Editing a nanobody against a Trypanosoma ubiquitin-like protein

The target is a ubiquitin-like domain-containing protein from Trypanosoma.

Target sequence: MTEGAAAQKITLRLTAKAGITETLPNMNCDPGETLGQVQARIKKKLKRPVLYLFVMRGSEGFIPTPDQTLESLLHAYAESDGQRELSIAVSTGIFHG

Starting nanobody, numbered sequentially and not by an antibody scheme: QVQLQESGGGLVQAGGSLRLSCAASGRTDYIFEMGWYRQAPGKERELVATIDVRGTKRYADSVRGRFTIARDNAKNTVYLQMNSLNPEDTAVYYCNADRYNPARLSIRSYWGQGTQVTVSS

Backbone model:
């Protein structure tokens, strides 16, 4: 691991969905952080044991595997070239039809 | 697919009231949240109110205390009661529904065509 080499951070734009009444400020995260680590940080901050994170692309959102890094998700889901932002919907609960 | 049909918009004087309705049809299983957003000319679409399957409601600060969202689960319909309207509430109001797909572990947002609300001073 190269000490002192700063990886450019990734901004997570968080959108509240069902059951989330808290204000969700943007998160600036290291690109090597995994989605599972981000999820754990959000669960702790909101004091909620069950949360779903969806990486959004337009009107659709998907749950990637928790071991994917934010950098890999950025390359797969970023909406424009050079953008270092991911849109993430945060939701609670059991979804029923 | 989910289709959303809004109704109830129109012209009203400041201080007046309107009630918007939105009926969902099509693939309505697993709709987990419905709500209203609005877009005024030259502005971005903003959340007005949402209600989820457990009845949890969210409101924009600008409408809290004046607008009320309610849901009729039997008809997959949400209502927005808008009281004490002022000209700044003038916008196209869009119904939104979010549906979960458990087989794909995904969500999708659906939008209506919008209904105009105009509040004259």
């Amino acid at each position: 691991m190269t000490e002192g080499a700063a990886a450019q951070k990734i901004t997570l734009r968080l959108t509240a969905k069902a059951g989330i009444t808290e204000t969700l400020p943007n998160m600036n995260c290291d690109p090597g952080e995994t989605l599972g680590q981000v999820q754990a940080r959000i669960k702790k901050k909101l004091k909620r044991p069950v949360l779903y994170l969806f990486v959004m692309r337009g009107s659709e959102g998907f749950i990637p595997t928790p071991d994917q890094t934010l950098e890999s998700l950025l390359h797969a889901y970023a909406e424009s070239d050079g953008q270092r932002e991911l849109s993430i919907a945060v939701s609670t609960g059991i979804f029923h039809g | 697919q989910v289709q959303l049909q809004e109704s109830g918009g129109g012209l009203v004087q400041a201080g007046g009231s309107l009630r918007l309705s939105c009926a969902a049809s099509g693939r309505t299983d697993y709709i987990f949240e419905m709500g209203w957003y609005r877009q005024a000319p030259g502005k971005e679409r903003e959340l007005v109110a949402t209600i989820d399957v457990r009845g949890t409601k969210r409101y924009a600060d600008s409408v809290r205390g004046r607008f009320t969202i309610a849901r009729d689960n039997a008809k997959n319909t949400v209502y927005l009661q808008m009281n004490s309207l002022n000209p700044e509430d003038t916008a196209v109001y869009y119904c939104n529904a979010d549906r979960y797909n458990p087989a794909r572990l995904s969500i999708r947002s659906y939008w209506g065509q919008g209904t105009q609300v105009t509040v004259s001073s």

All structures and outcomes here are computed predictions, untested by experiment.

The first variant makes the edit R54N in the binder's CDR2, where Arg54 only grazes target Thr92. Predicted binding is improved, and this becomes the best design so far. Asn54 hydrogen bonds to the backbone of target Phe95 and Gly97, and both bonds to and rests against His96. Binder Val53 also reaches His96, while binder Phe32 shifts from target Phe95 to Ile94. A compact amide can donate and accept hydrogen bonds, which probably suits the target's C-terminal tail better than a long, flexible arginine.

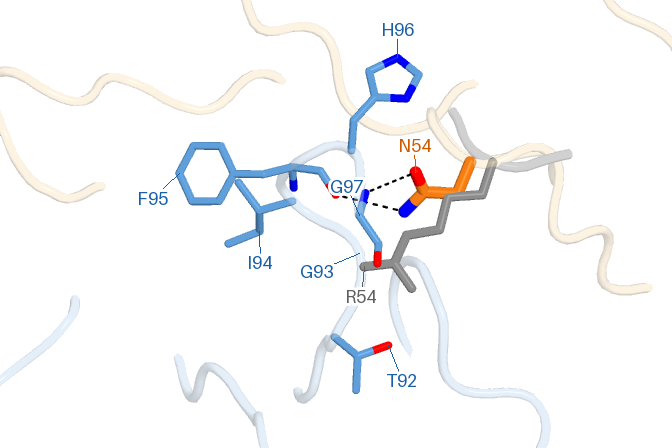
R54N beside target Thr92 to Gly97, with the old side chain gray, the new one orange and target residues blue. Each close-up shows one of several predicted models, with close polar atoms joined by dashes; some don't hold up in repeat predictions, and the text doesn't count them.

R58L replaces a CDR2 arginine that hydrogen bonds to the backbone of target Ala16 and lies against Ala16, Lys17 and Thr21. The edit is predicted to be severely damaging and is dropped. The binder can no longer be placed reliably, so no new contacts can be described. Leucine is shorter and has no side-chain donor, which suggests that this site needs arginine's reach or polar tip.

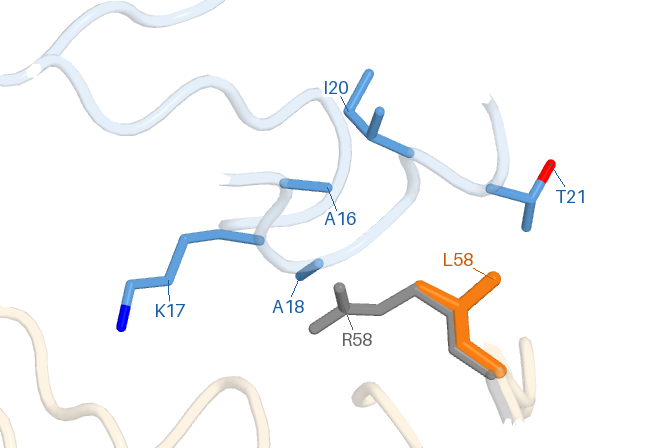
R58L overlaid on the earlier pose, near target Ala16, Lys17 and Thr21.

In CDR3, S109L changes a serine that touches target Ser59 and shares a backbone hydrogen bond with it. Predicted binding is essentially unchanged, and serine stays. Leu109 keeps these contacts and also reaches target Met56, while binder Asn54 stops resting against target His96. The backbone bond needs no particular side-chain group, and the added nonpolar contact seems to bring no net benefit.

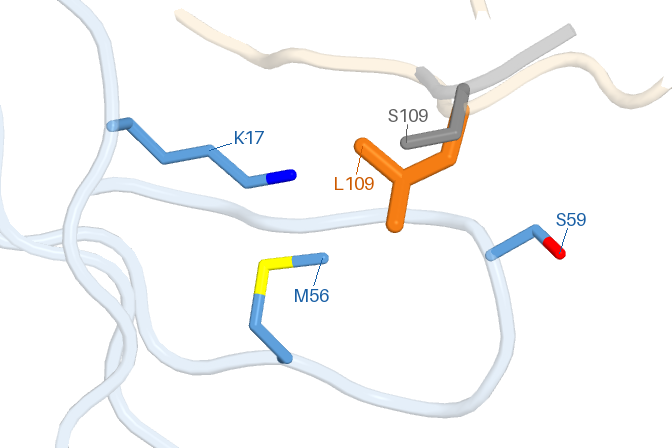
S109L with target Lys17, Met56 and Ser59.

S106N alters another CDR3 serine, this one lying against target Phe62. Predicted binding is reduced, so the edit is discarded. Asn106 still touches Phe62 and adds a hydrogen bond to target Glu60, but binder Asn54 loses its packing against target His96. The new bond may fail to repay the cost of stripping water from the polar groups involved.

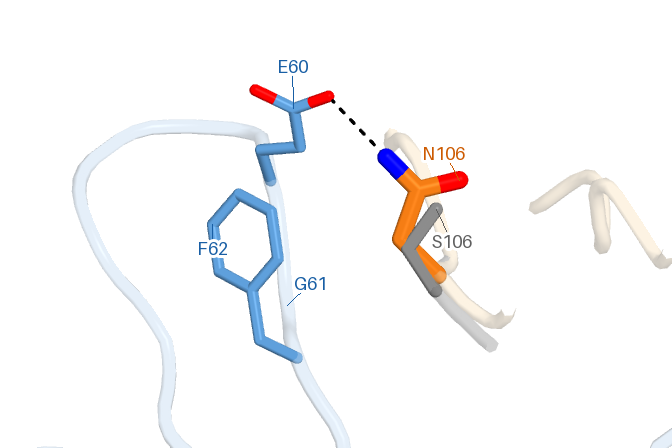
S106N with target Glu60, Gly61 and Phe62.

I107L exchanges one isomer for another in CDR3. Binder Ile107 sits against target Phe54, Met56 and Gly61, and its backbone hydrogen bonds to that of Gly61. The edit is predicted to be advantageous, making R54N+I107L the best design so far and the basis for what follows. Leu107 retains the backbone bond and the contacts with Phe54 and Met56, although it no longer presses on Gly61 and binder Ser106 leaves target Phe62. No added contact explains the gain. Branching farther from the backbone may simply fit this hydrophobic patch more comfortably.

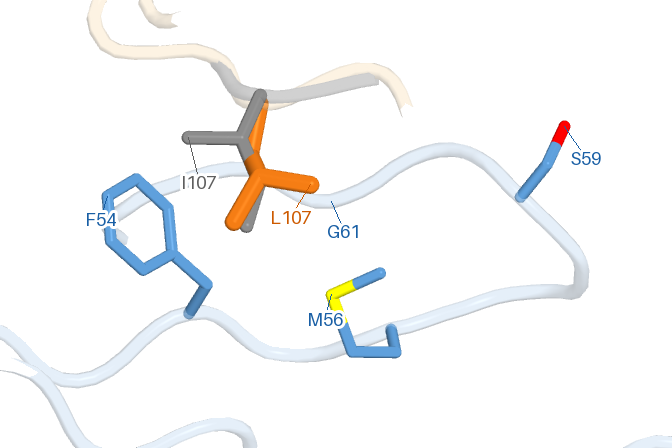
I107L with target Phe54, Met56, Ser59 and Gly61.

R58Y puts an aromatic ring in place of binder Arg58, which bonds to the backbone of target Ala16 and touches Ala16 and Thr21. Predicted binding is greatly reduced, and arginine is retained. The variant has no dependable position on the target. Tyrosine can donate a hydrogen bond, but its rigid ring probably cannot deliver the donor where the flexible arginine does.

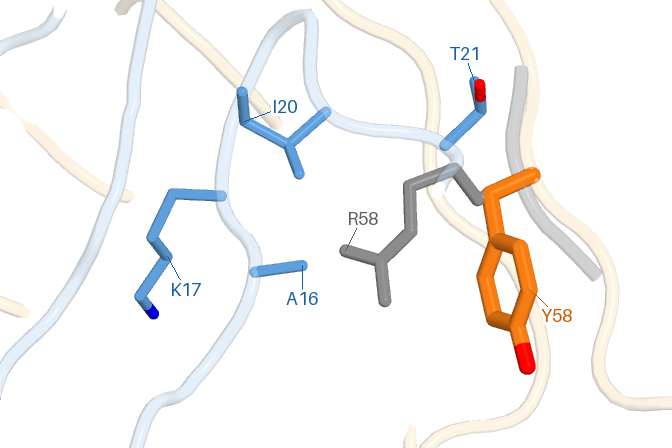
R58Y overlaid on the earlier pose, near target Ala16, Lys17 and Thr21.

F32Y adds a hydroxyl to a CDR1 phenylalanine that contacts target Ala18 and Ile94. This is predicted to be highly damaging and is not kept. Tyr32 holds on to Ala18 but trades Ile94 for Phe95. Binder Val53 parts from target His96, and binder Asn54 loses its bonds to the tail backbone. There may be no room for the hydroxyl unless the tail shifts.

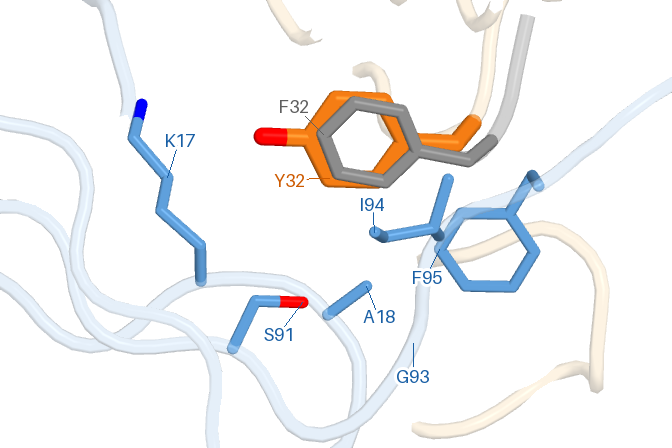
F32Y with target Ala18, Ile94 and Phe95.

V53I lengthens the CDR2 valine that rests against target His96. Predicted binding is reduced, and valine stays. Ile53 makes only glancing contact with target Phe95, and the neighboring binder Asn54 no longer bonds to the tail backbone. Even one extra carbon appears to disturb the fit between CDR2 and the tail.

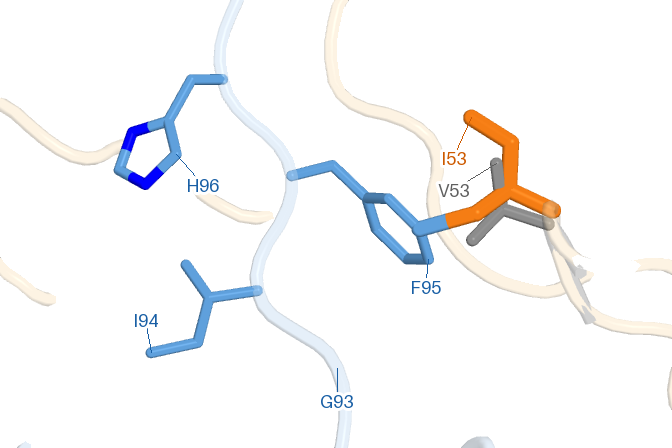
V53I beside target Gly93 to His96.

F32N substitutes a small polar residue for the binder ring that touches target Ala18 and Ile94. The edit is predicted to be damaging, though less so than tyrosine, and is set aside. Asn32 contacts target Phe95 instead, and binder Val53 and Asn54 again lose their hold on the tail. Together, the two substitutions suggest that an unadorned nonpolar ring helps position the tail for CDR2.

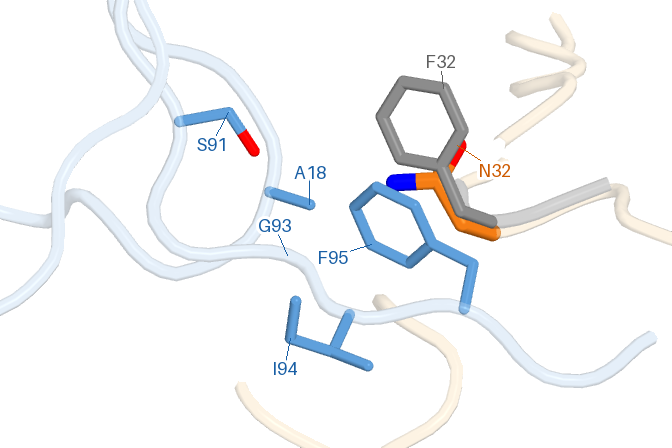
F32N with target Ala18, Ile94 and Phe95.

D52W replaces a CDR2 aspartate that touches target Ala18 and hydrogen bonds to the backbone of Gly19. Predicted binding is sharply reduced, so aspartate remains. Trp52 lies against Ala18 and Gly19 without making the bond, and binder Asn54 loses its bonds to the tail. Bulk probably cannot stand in for a well-placed hydrogen bond acceptor at this target loop.

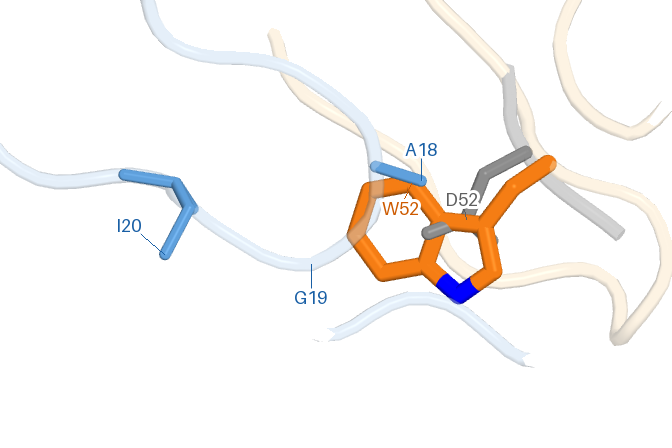
D52W with target Ala18, Gly19 and Ile20.

N54S shortens the binder asparagine that bonds to the backbone of target Phe95 and Gly97. The edit is predicted to be very damaging, and asparagine is kept. Ser54 finds no lasting contact. Binder Val53 and Tyr100 lose target His96 and Phe95, respectively, although binder Tyr30 now touches His96 and binder Glu33 touches target Lys17. Polarity alone seems insufficient, since serine lacks the reach and paired bonding groups of the amide.

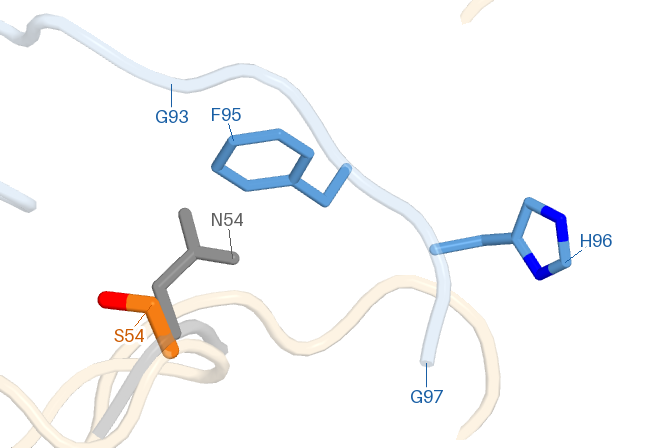
N54S with target Phe95, His96 and Gly97.

L107N changes the CDR3 leucine that contacts target Phe54 and Met56 and pairs with the backbone of Gly61. Predicted binding is greatly reduced, and the edit is dropped. No reliable arrangement of the complex emerges. Asparagine resembles leucine in shape, so the likely problem is a polar amide facing a hydrophobic patch.

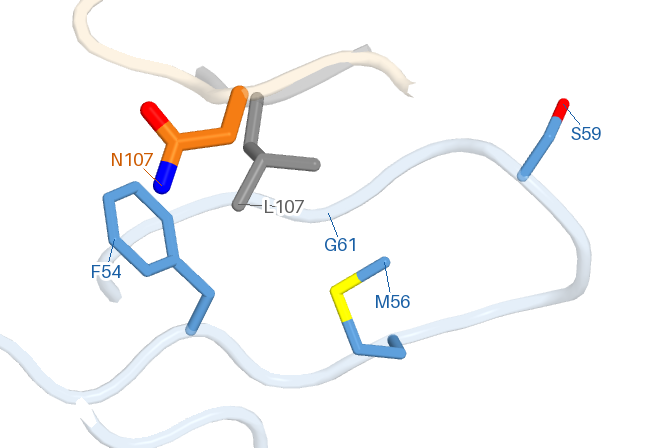
L107N overlaid on the earlier pose, near target Phe54, Met56 and Gly61.

D52S places a small, neutral side chain where binder Asp52 touches target Ala18 and bonds to the backbone of Gly19. It is predicted to be strongly damaging and is not carried forward. Ser52 still touches Ala18, but the Gly19 bond disappears, as does the bond from binder Glu33 to the Ala18 backbone. Binder Phe32 and Val53 also lose target Ile94 and His96. With both a larger and a smaller replacement faring poorly, the carboxylate itself probably matters.

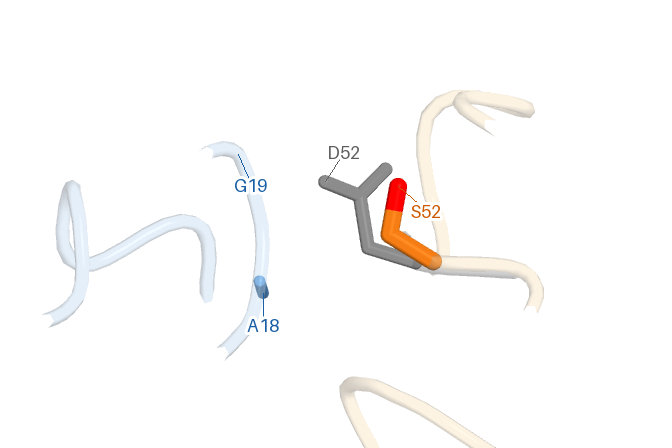
D52S with target Ala18 and Gly19.

Y100I replaces a CDR3 tyrosine that spans target Phe54, Ile94 and Phe95. Predicted binding is much reduced, and tyrosine stays. Ile100 keeps Phe54 and Ile94 but misses Phe95. Binder Phe32 picks up target Gly93 and His96, while binder Asn54 loses its bonds to the tail backbone. The broad aromatic ring probably bridges the target's sheet and tail in a way that isoleucine cannot.

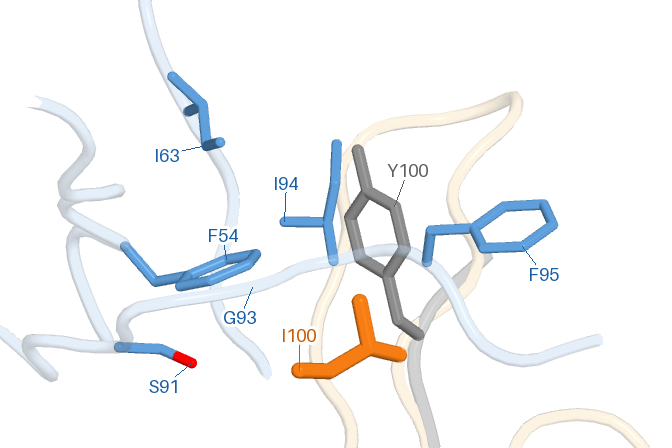
Y100I with target Phe54, Ile94 and Phe95.

S109N introduces an amide where binder Ser109 touches target Ser59 and pairs with its backbone. The edit is predicted to be damaging and is discarded. Asn109 makes the same contacts, and binder Ser106 regains target Phe62, yet binder Asn54 loses its bonds to the tail. The local contacts do not explain this result.

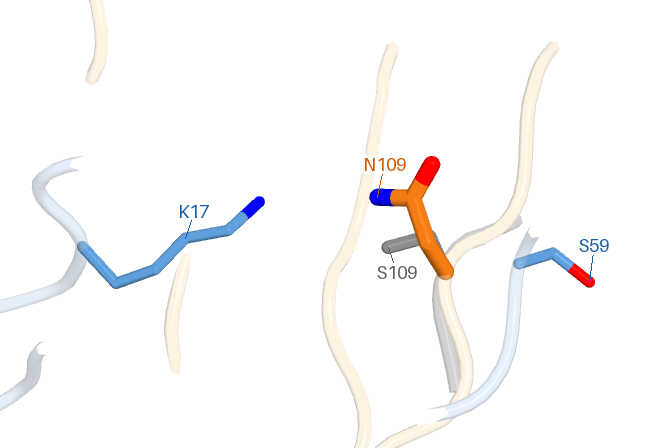
S109N with target Lys17 and Ser59.

S109H tries a ring at the same position, the binder's backbone partner for target Ser59. Predicted binding is severely reduced, so serine is again retained. His109 keeps the Ser59 contacts and reaches target Met56. Elsewhere, binder Glu33 and Val53 lose their packing against target Ala18 and His96, and binder Asn54 loses its bond to target Phe95. Leucine also reaches Met56 and is tolerated, albeit alongside binder Ile107, so size alone is an unlikely cause. Larger polar groups here may shift how the binder sits.

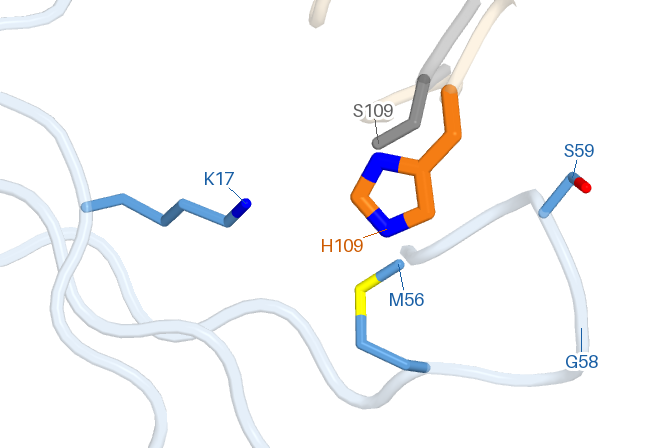
S109H with target Lys17, Met56 and Ser59.

L107R brings a positive charge to the binder position that rests on target Phe54 and Met56 and bonds to the Gly61 backbone. This is predicted to be highly damaging, and leucine stays. As with asparagine, the binder's placement becomes uncertain. Burying a long, charged side chain against nonpolar residues is probably too costly.

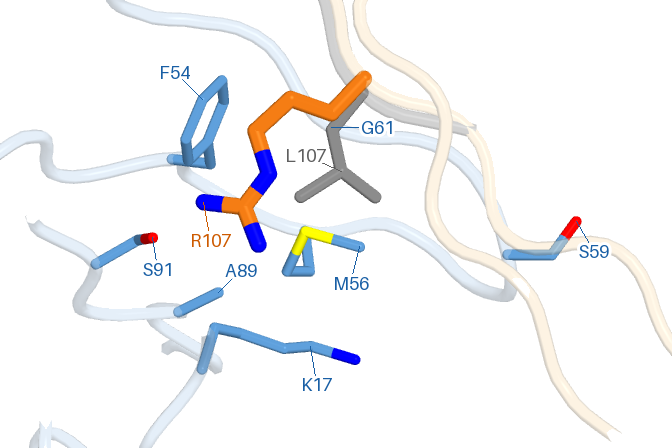
L107R overlaid on the earlier pose, near target Lys17, Phe54, Met56 and Gly61.

V53S makes binder Val53, which contacts target His96, smaller and more polar. Predicted binding is greatly reduced, and the edit is dropped. Ser53 has no persistent partner, binder Phe32 leaves target Ile94, and binder Asn54 loses its bonds to the tail. New contacts from binder Tyr30 to target His96 and from binder Ser106 to target Phe62 do not compensate. Taken with isoleucine, this suggests that both valine's size and its nonpolar surface matter.

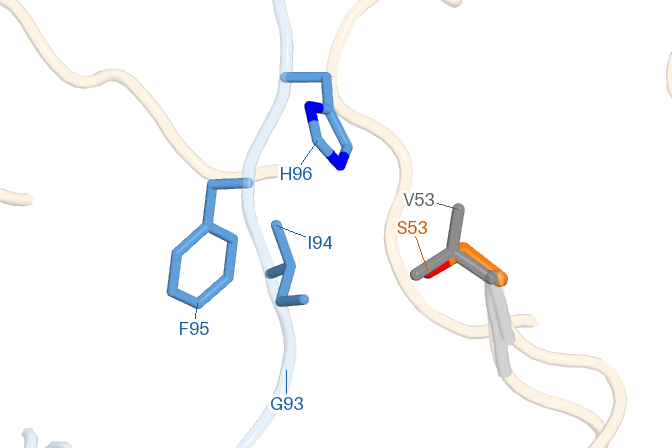
V53S beside target Gly93 to His96.

The best design overall is R54N+I107L. Its predicted binding is improved over the starting nanobody, and its interface is modelled with confidence.

Final sequence: QVQLQESGGGLVQAGGSLRLSCAASGRTDYIFEMGWYRQAPGKERELVATIDVNGTKRYADSVRGRFTIARDNAKNTVYLQMNSLNPEDTAVYYCNADRYNPARLSLRSYWGQGTQVTVSS

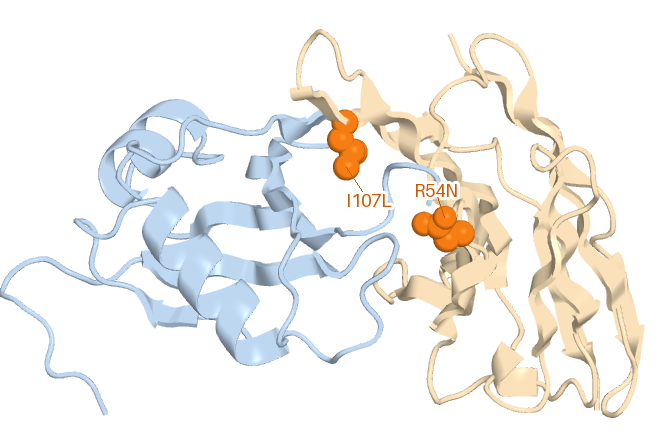
The final complex, with the target pale blue, the binder pale orange, and binder Asn54 and Leu107 as orange spheres.

The predictions favor a binder that engages three parts of this target. At the target's sheet, binder Leu105, Leu107 and Ser109 pair with the backbone of target Ile63, Gly61 and Ser59, and binder Arg108 forms a salt bridge with target Glu60. Position 107 needs a hydrophobic side chain for target Phe54 and Met56, with leucine the best of those tried.

Along target Ala16 to Thr21, the predictions favor polar groups that reach the backbone, namely aspartate at binder position 52 and arginine at 58. Binder Glu33 also bonds to this stretch, and binder Asp98 forms a salt bridge with target Lys17, although these residues, like Leu105 and Arg108, are untested by edits.

At the target's tail, the favored binder residues are asparagine at 54 for backbone hydrogen bonds, valine at 53 against target His96, and phenylalanine at 32 and tyrosine at 100 for aromatic packing. The tail bonds vanish in many poorer variants, even when the edit lies elsewhere. The predictions argue against polar or charged residues at binder position 107, larger polar residues at 106 and 109, and any added contact that comes at the expense of the existing bonds to the target's backbone.